Shaping a minibinder against GldD, swap by swap

The surface this binder covers on GldD, a gliding motility-associated lipoprotein from an unclassified Prevotella, has three parts. Strands present aromatic side chains, a helix carries arginines, and loops rich in glycine and alanine offer backbone groups for hydrogen bonding.

The target sequence is: MPRPEGYPRIALYEAVYRSDSIGPVIFESNAGTAVTERRQGADGTGWLTLAYPRYGATLYLTASPATASTLGGIIDNRLERISLNIGGATTELTELTGKGGWHGRVTLTPSGSATPLQILATSPRGDCVVSGALFLEGAATATSPDSLAPALEAVRDDLIHAVNALR

The starting binder, a helical protein of 87 residues, is: SEEDFTEEEREKFVERFLNLAEEFGPINEEERKKLKELATKLGKLGPKELRKILKKNLPPSFSMLNAIIDAAIAEIERERRERERRR

The predicted pose of the binder on its target:
Amino acid sequence: MPRPEGYPRIALYEAVYRSDSIGPVIFESNAGTAVTERRQGADGTGWLTLAYPRYGATLYLTASPATASTLGGIIDNRLERISLNIGGATTELTELTGKGGWHGRVTLTPSGSATPLQILATSPRGDCVVSGALFLEGAATATSPDSLAPALEAVRDDLIHAVNALR
Amino acid sequence: SEEDFTEEEREKFVERFLNLAEEFGPINEEERKKLKELATKLGKLGPKELRKILKKNLPPSFSMLNAIIDAAIAEIERERRERERRR
């Protein structure tokens, strides 16, 4: 039985966005997500948590202040985290410089990870790093990789949009 | 997956817990030490008791902890399945 055109097994959110703050940073979130937590620390660190309920997934984002002396360590630590998460699995890497001058990386690991998507972006002045990961719920982790692939690609596209829109 | 963690798996659980915790942002050395102590205690409980913790209706401030625990268990269980397939 052929699949009807335009009806994926998991209904995707439209590519429509809203602005959310993460500390001093403006992040464009998929309009279909729900903000389940937003916090700001005294040191300027910001946290934003976005639920993708249809996908059984939650995106956890952090904006971390950086200085010339700490920036390299923050970036190296995040790249090490991504490498450990990949563990030799096939990954899809997208790198870009967004319209606001942020340099970003979005990594997708299509199967074998409870955290299949990461974002890492550095502000043009090097004074802030936005980082985050998509966490799959246990039930979503048990879902067939083929069933989740369109949703994960859609979230990857959301994160690519976000790098482009970071300000 | 209902089997208790081996000693090696407890060490892996702690390592994965800390790695996953840093996905939420940088942690300083003091915070890392506290999180390592917590992860060590949680790893000793094993997957059965950890899943009971995940089922509790916890305050929103604990949502990150639940995500980390759930992800760490899932990764250890995946590694068990891969080892069994290679035998």

At the start, binder helices 1 and 4 both rest on target Y60 and F135. Helix 1 also meets target R78 and R81, while helix 4 reaches the loops. Each step makes one or two swaps in the running best and is compared with it. All structures and outcomes here come from computer predictions of the interface, and none is measured.

Q: What happens with E23D/A71K, in binder helices 1 and 4?

A: The pair ranks worse. Binder E23 originally lies against target A133, and binder A71 against target F135, but the variant cannot be placed reliably on GldD. A long, charged lysine may fit poorly beside that aromatic ring, though either swap could be responsible.

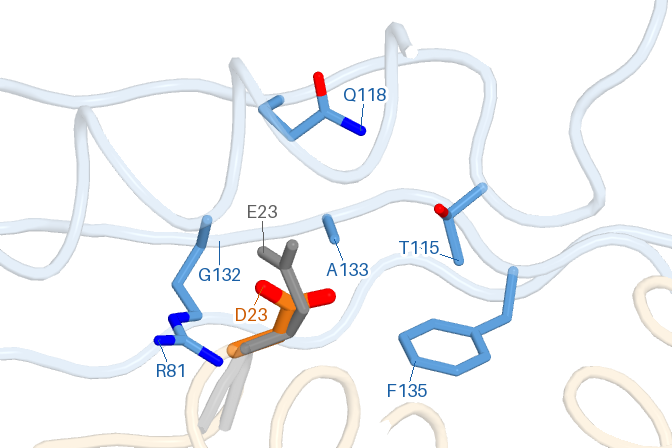
E23D overlaid on the earlier pose, with the old side chain gray, the new one orange, and target residues including R81, A133 and F135 blue. Only one of the repeated predictions is pictured each time, with dashes for its possible hydrogen bonds; the text goes by what most predictions agree on, which may be fewer bonds.

Q: How does E22H, in helix 1, fare?

A: It is predicted to be harmless but brings no gain, so it is not kept. Histidine loses the salt bridge to target R81, yet still leans on that residue and keeps the backbone hydrogen bond to target R78. The salt bridge therefore seems dispensable.

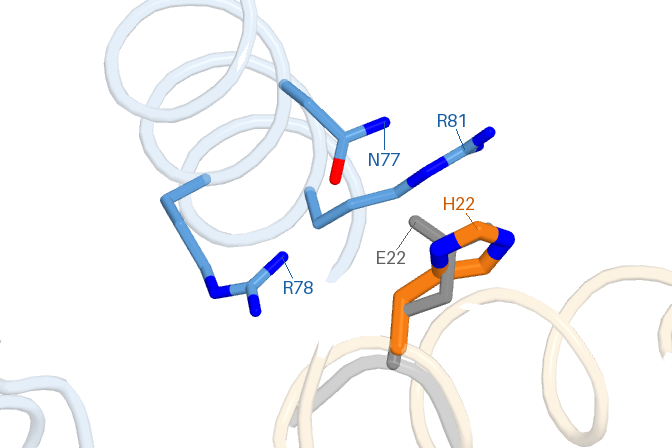
E22H beside target N77, R78 and R81.

Q: What about E22T/F24Y, both in helix 1?

A: This is predicted to be harmful. Binder F24 had nestled against target Y60 and F135, and binder E22 against target R81, but the variant has no dependable binding pose. An added hydroxyl may be unwelcome among the rings, or threonine may suit the helix poorly.

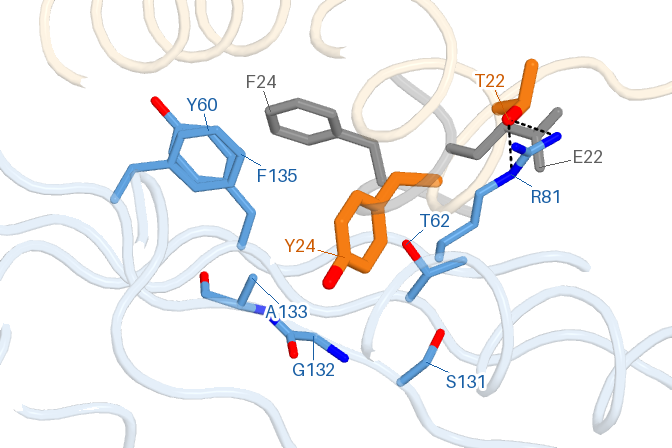
E22T/F24Y with target Y60, T62, R81 and F135.

Q: What does a proline do in helix 1, as E23P?

A: It ranks about the same, and the starting design stays. Position 23 trades its contact with target A133 for one with R81, while binder R16 gains a hydrogen bond to the backbone of target L84. The glutamate's charge appears unnecessary here.

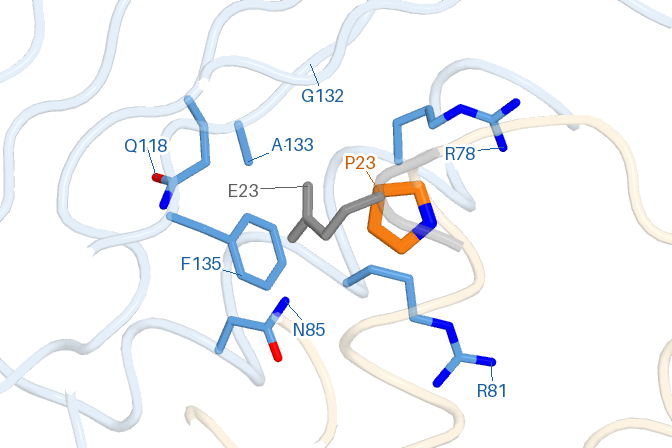
E23P near target R81, N85 and A133.

Q: Where does E23M/M64K, in helices 1 and 4, lead?

A: It ranks better and becomes the running best. Binder M23 leaves target A133 to lie along R81 and N85, and its backbone hydrogen-bonds to target R78. Binder K64 touches target Y60 as the methionine did, but brings a positive charge close to target R39. The contacts point to the flexible, nonpolar M23 as a possible reason, although neither swap is tested alone.

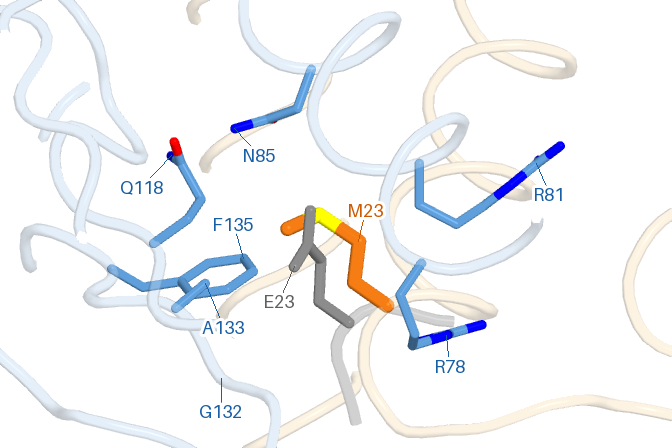
E23M among target R78, R81, N85 and A133.

Q: What follows from E22N, a neutral amide in helix 1?

A: It is predicted to weaken binding. Asparagine keeps a hydrogen bond to target N77 but gives up the backbone bond to target R78 and both the packing and salt bridge with R81. Since histidine was tolerated without that salt bridge, the other losses are the likelier cause.

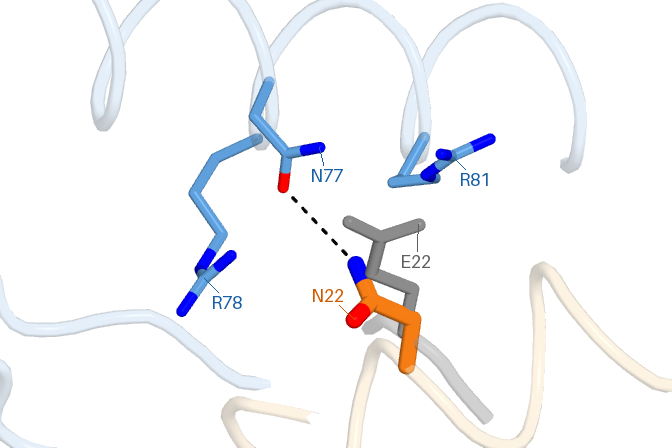
E22N with target N77, R78 and R81.

Q: How do two glutamines, R16Q/D70Q in helices 1 and 4, compare?

A: They rank worse. Binder R16 had hydrogen-bonded to the backbone of target L84, which Q16 only grazes. Binder Q70 still bonds to the target backbone, but at L136 and G138 instead of G138 and A139, and binder A74 loses touch with target A139. Either site could account for the drop.

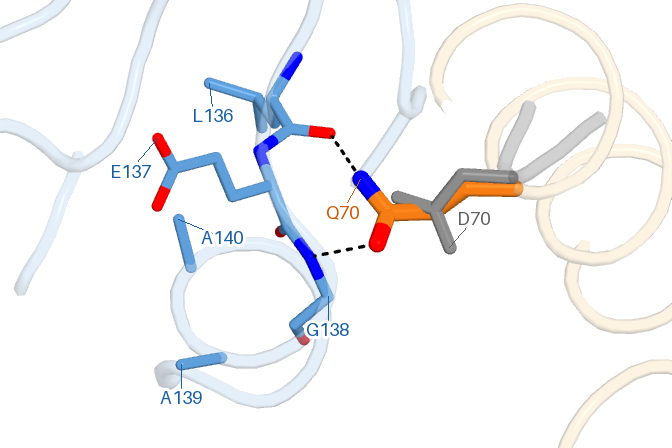
D70Q along target residues L136 to A140.

Q: What comes of K64E/E77P, both in binder helix 4?

A: The pair is predicted to diminish binding. That is despite binder E64 turning the like-charge encounter with target R39 into a salt bridge. Binder position 77 loses only a faint contact with target A140, but proline may distort the helix, and binder D70 does lose part of its hold on target G138 and A139. The salt bridge's own value remains unknown.

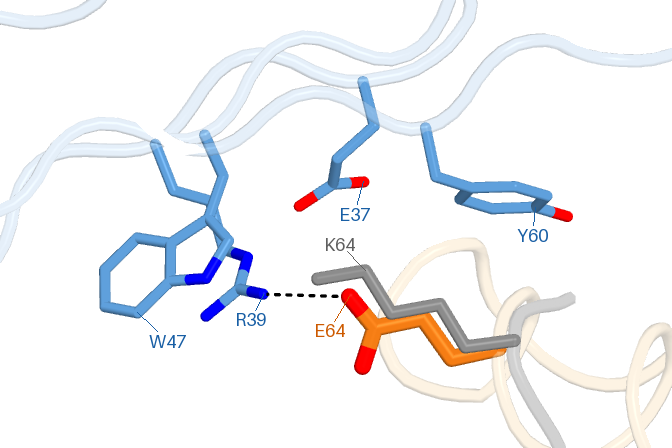
K64E near target E37, R39, W47 and Y60.

Q: What if F24M replaces a ring in helix 1 with a flexible chain?

A: It ranks far better and is carried forward. Binder M24 keeps the contacts with target Y60 and F135 and the backbone hydrogen bond to T62, though one to W47 goes. Its neighbours gain: binder M23 now reaches target Q118 and A133, and binder P26 meets target T62. Methionine plausibly moulds to the aromatic patch and lets the surrounding segment settle closer.

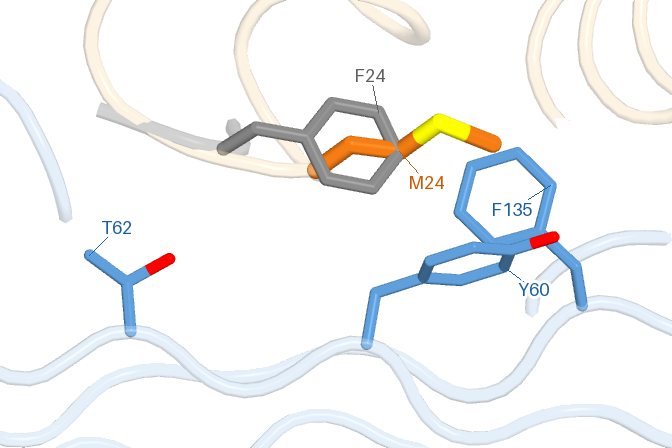
F24M against target Y60, T62 and F135.

Q: How does L20F/P26Y, in helix 1 and the following loop, turn out?

A: It ranks far worse. Binder F20 adds target N85 and T115 to leucine's contact with F135, and binder Y26 touches target R39 where proline touched T62. The whole binder shifts, and its M23 and D70 lose contacts. The bulkier side chains may make their new contacts at the expense of the overall fit.

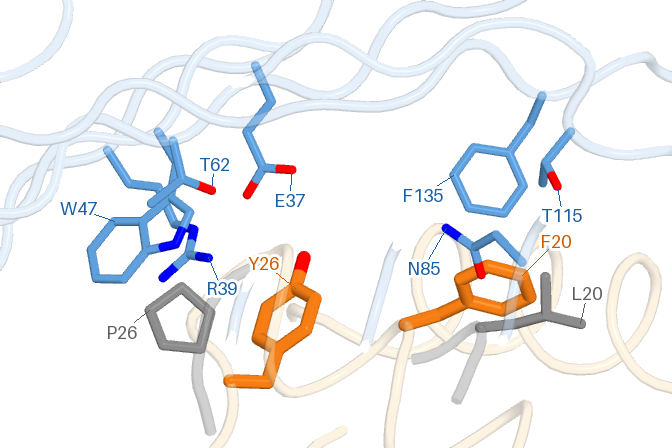
L20F/P26Y with target R39, T62, N85, T115 and F135.

Q: What is the effect of M24L/D70Q, in helices 1 and 4?

A: It is predicted to be harmful. Leucine makes the same contacts as methionine, whereas binder Q70 keeps only the bond to target G138 from aspartate's hydrogen bonds along the backbone of G138, A139 and A140. Suspicion falls on D70Q, now seen in two poorer variants, though never alone.

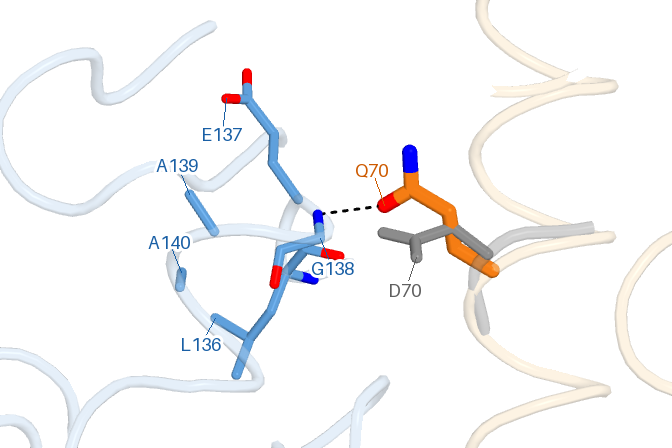
D70Q beside target G138, A139 and A140.

Q: And M24W/I73L, in the same two helices?

A: This is predicted to weaken binding greatly. Binder W24 holds on to target Y60 and T62 but loses F135, and binder P26 parts from target T62. Binder L73 also lacks isoleucine's contact with target A140. Tryptophan may be too bulky for the patch, though both swaps could contribute.

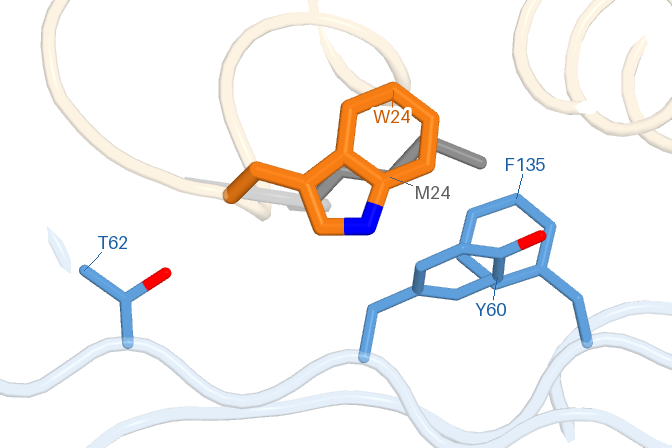
M24W with target Y60, T62 and F135.

Q: What do the neighbouring swaps A74V/E75R do in helix 4?

A: They are predicted to boost binding, and both join the running best. Binder V74 extends alanine's contact with target A139 to A114 and A140. Binder E75 had only brushed target S113 and A114, while R75 hydrogen-bonds to the backbone of target L84 and N85. Valine may fill a gap between loops, and arginine suits the exposed carbonyls at a helix end.

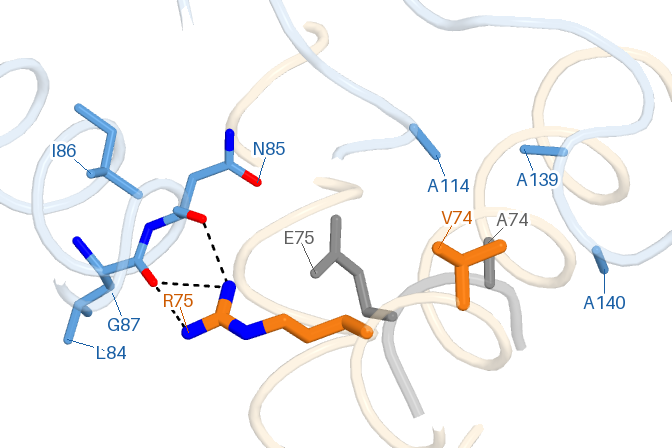
A74V/E75R among target L84, N85, A114, A139 and A140.

Q: How does helix 3 respond to R51K/L54H?

A: The design ranks worse. Binder R51 had rested on target A140 and T141 and hydrogen-bonded to the A140 backbone, but lysine makes no lasting contact. Binder position 54 stays marginal, skimming target G138 instead of A140. Positive charge alone may not replace arginine's reach and broad bonding tip.

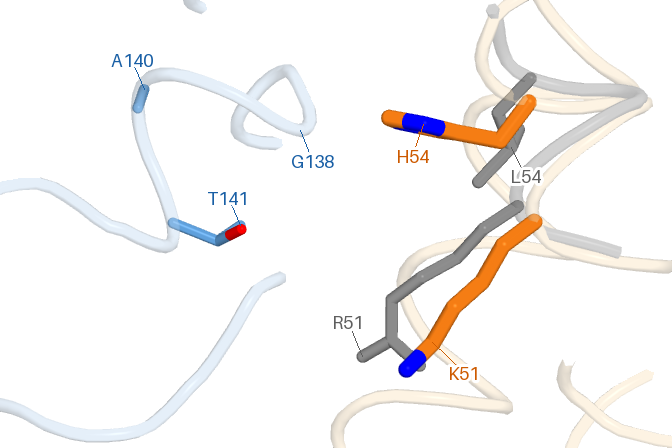
R51K/L54H near target G138, A140 and T141.

Q: What about L54D by itself, also in helix 3?

A: It is predicted to diminish binding. Leucine hardly touched target A140, and aspartate has no stable partner, yet binder R51 and D70 each lose a hydrogen bond to that loop. The leucine may support the residues that do touch the target, a role ill suited to a small acid.

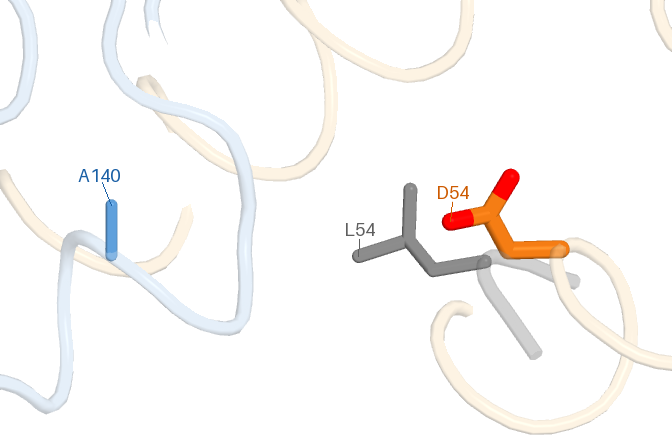
L54D beside target A140.

Q: What results from shortening two side chains with E22D/R75S?

A: The pair is predicted to be harmless, and the running best is unchanged. Binder D22 preserves glutamate's contacts: the backbone bond and a salt bridge with target R78, and packing on R81. Binder S75 loses the bonds to target L84 and N85. This hints that V74 mattered more in the earlier gain, although new contacts by binder P26 and K55 may compensate.

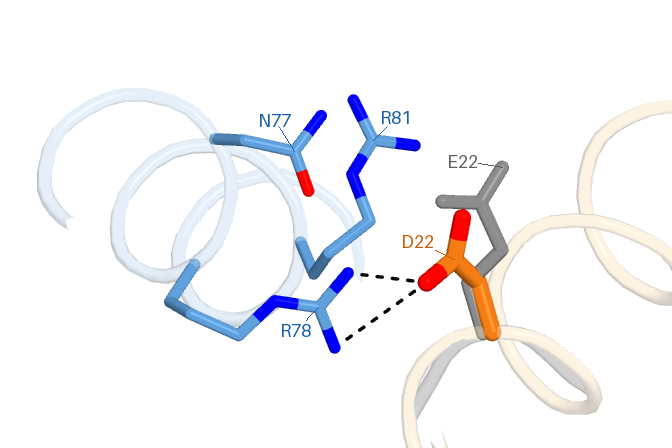
E22D with target N77, R78 and R81.

Q: How does D70E/V74A, in helix 4, fare?

A: It ranks worse. Binder E70 keeps its charge but engages only target G138, letting go of A139 and A140, while binder A74 no longer reaches target A114. Side-chain size may matter at both positions.

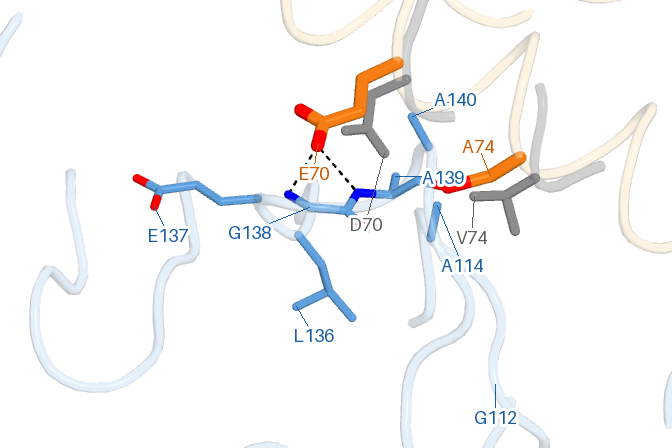
D70E/V74A near target A114, G138, A139 and A140.

The best design overall carries E23M/F24M/M64K/A74V/E75R. It ranks far better than the start, and its interface is predicted with confidence.

Its sequence is: SEEDFTEEEREKFVERFLNLAEMMGPINEEERKKLKELATKLGKLGPKELRKILKKNLPPSFSKLNAIIDAAIVRIERERRERERRR

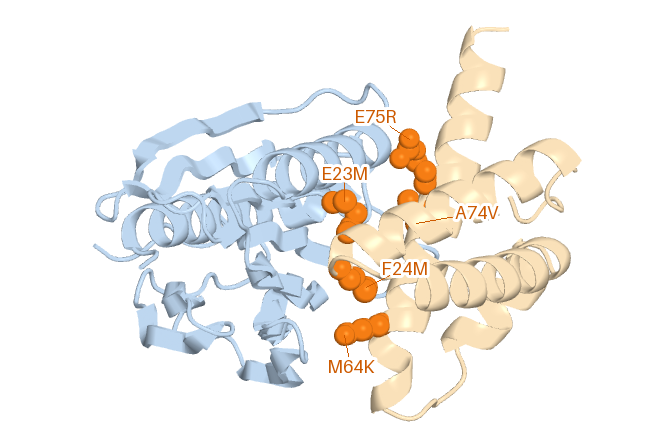
The final complex, with the target pale blue, the binder pale orange and the side chains that differ from the start as orange spheres.

On GldD's aromatic patch and the adjoining helix, the predictions favor flexible, nonpolar side chains. Binder M24, against target Y60 and F135, is the one improvement traced to a single swap. Binder M23 spans the target's helix and strands, while binder L20, A67 and A71 surround target F135. At binder position 22, glutamate, aspartate and histidine all appear acceptable, probably because each keeps hold of target R78 and R81.

At the target loop from G138 to T141, the predictions favor a short aspartate at binder position 70 and arginine at 51, both bonding to backbone. Nonpolar binder I73 and V74 sit alongside, with L54 in apparent support. The case for binder K64 and R75 is less clear.

The predictions disfavor asparagine at binder position 22 and aspartate at 54. On the looser evidence of paired swaps, they also argue against large rings at 20, 24 and 26, longer side chains at 70, lysine at 51 or 71, and proline at 77.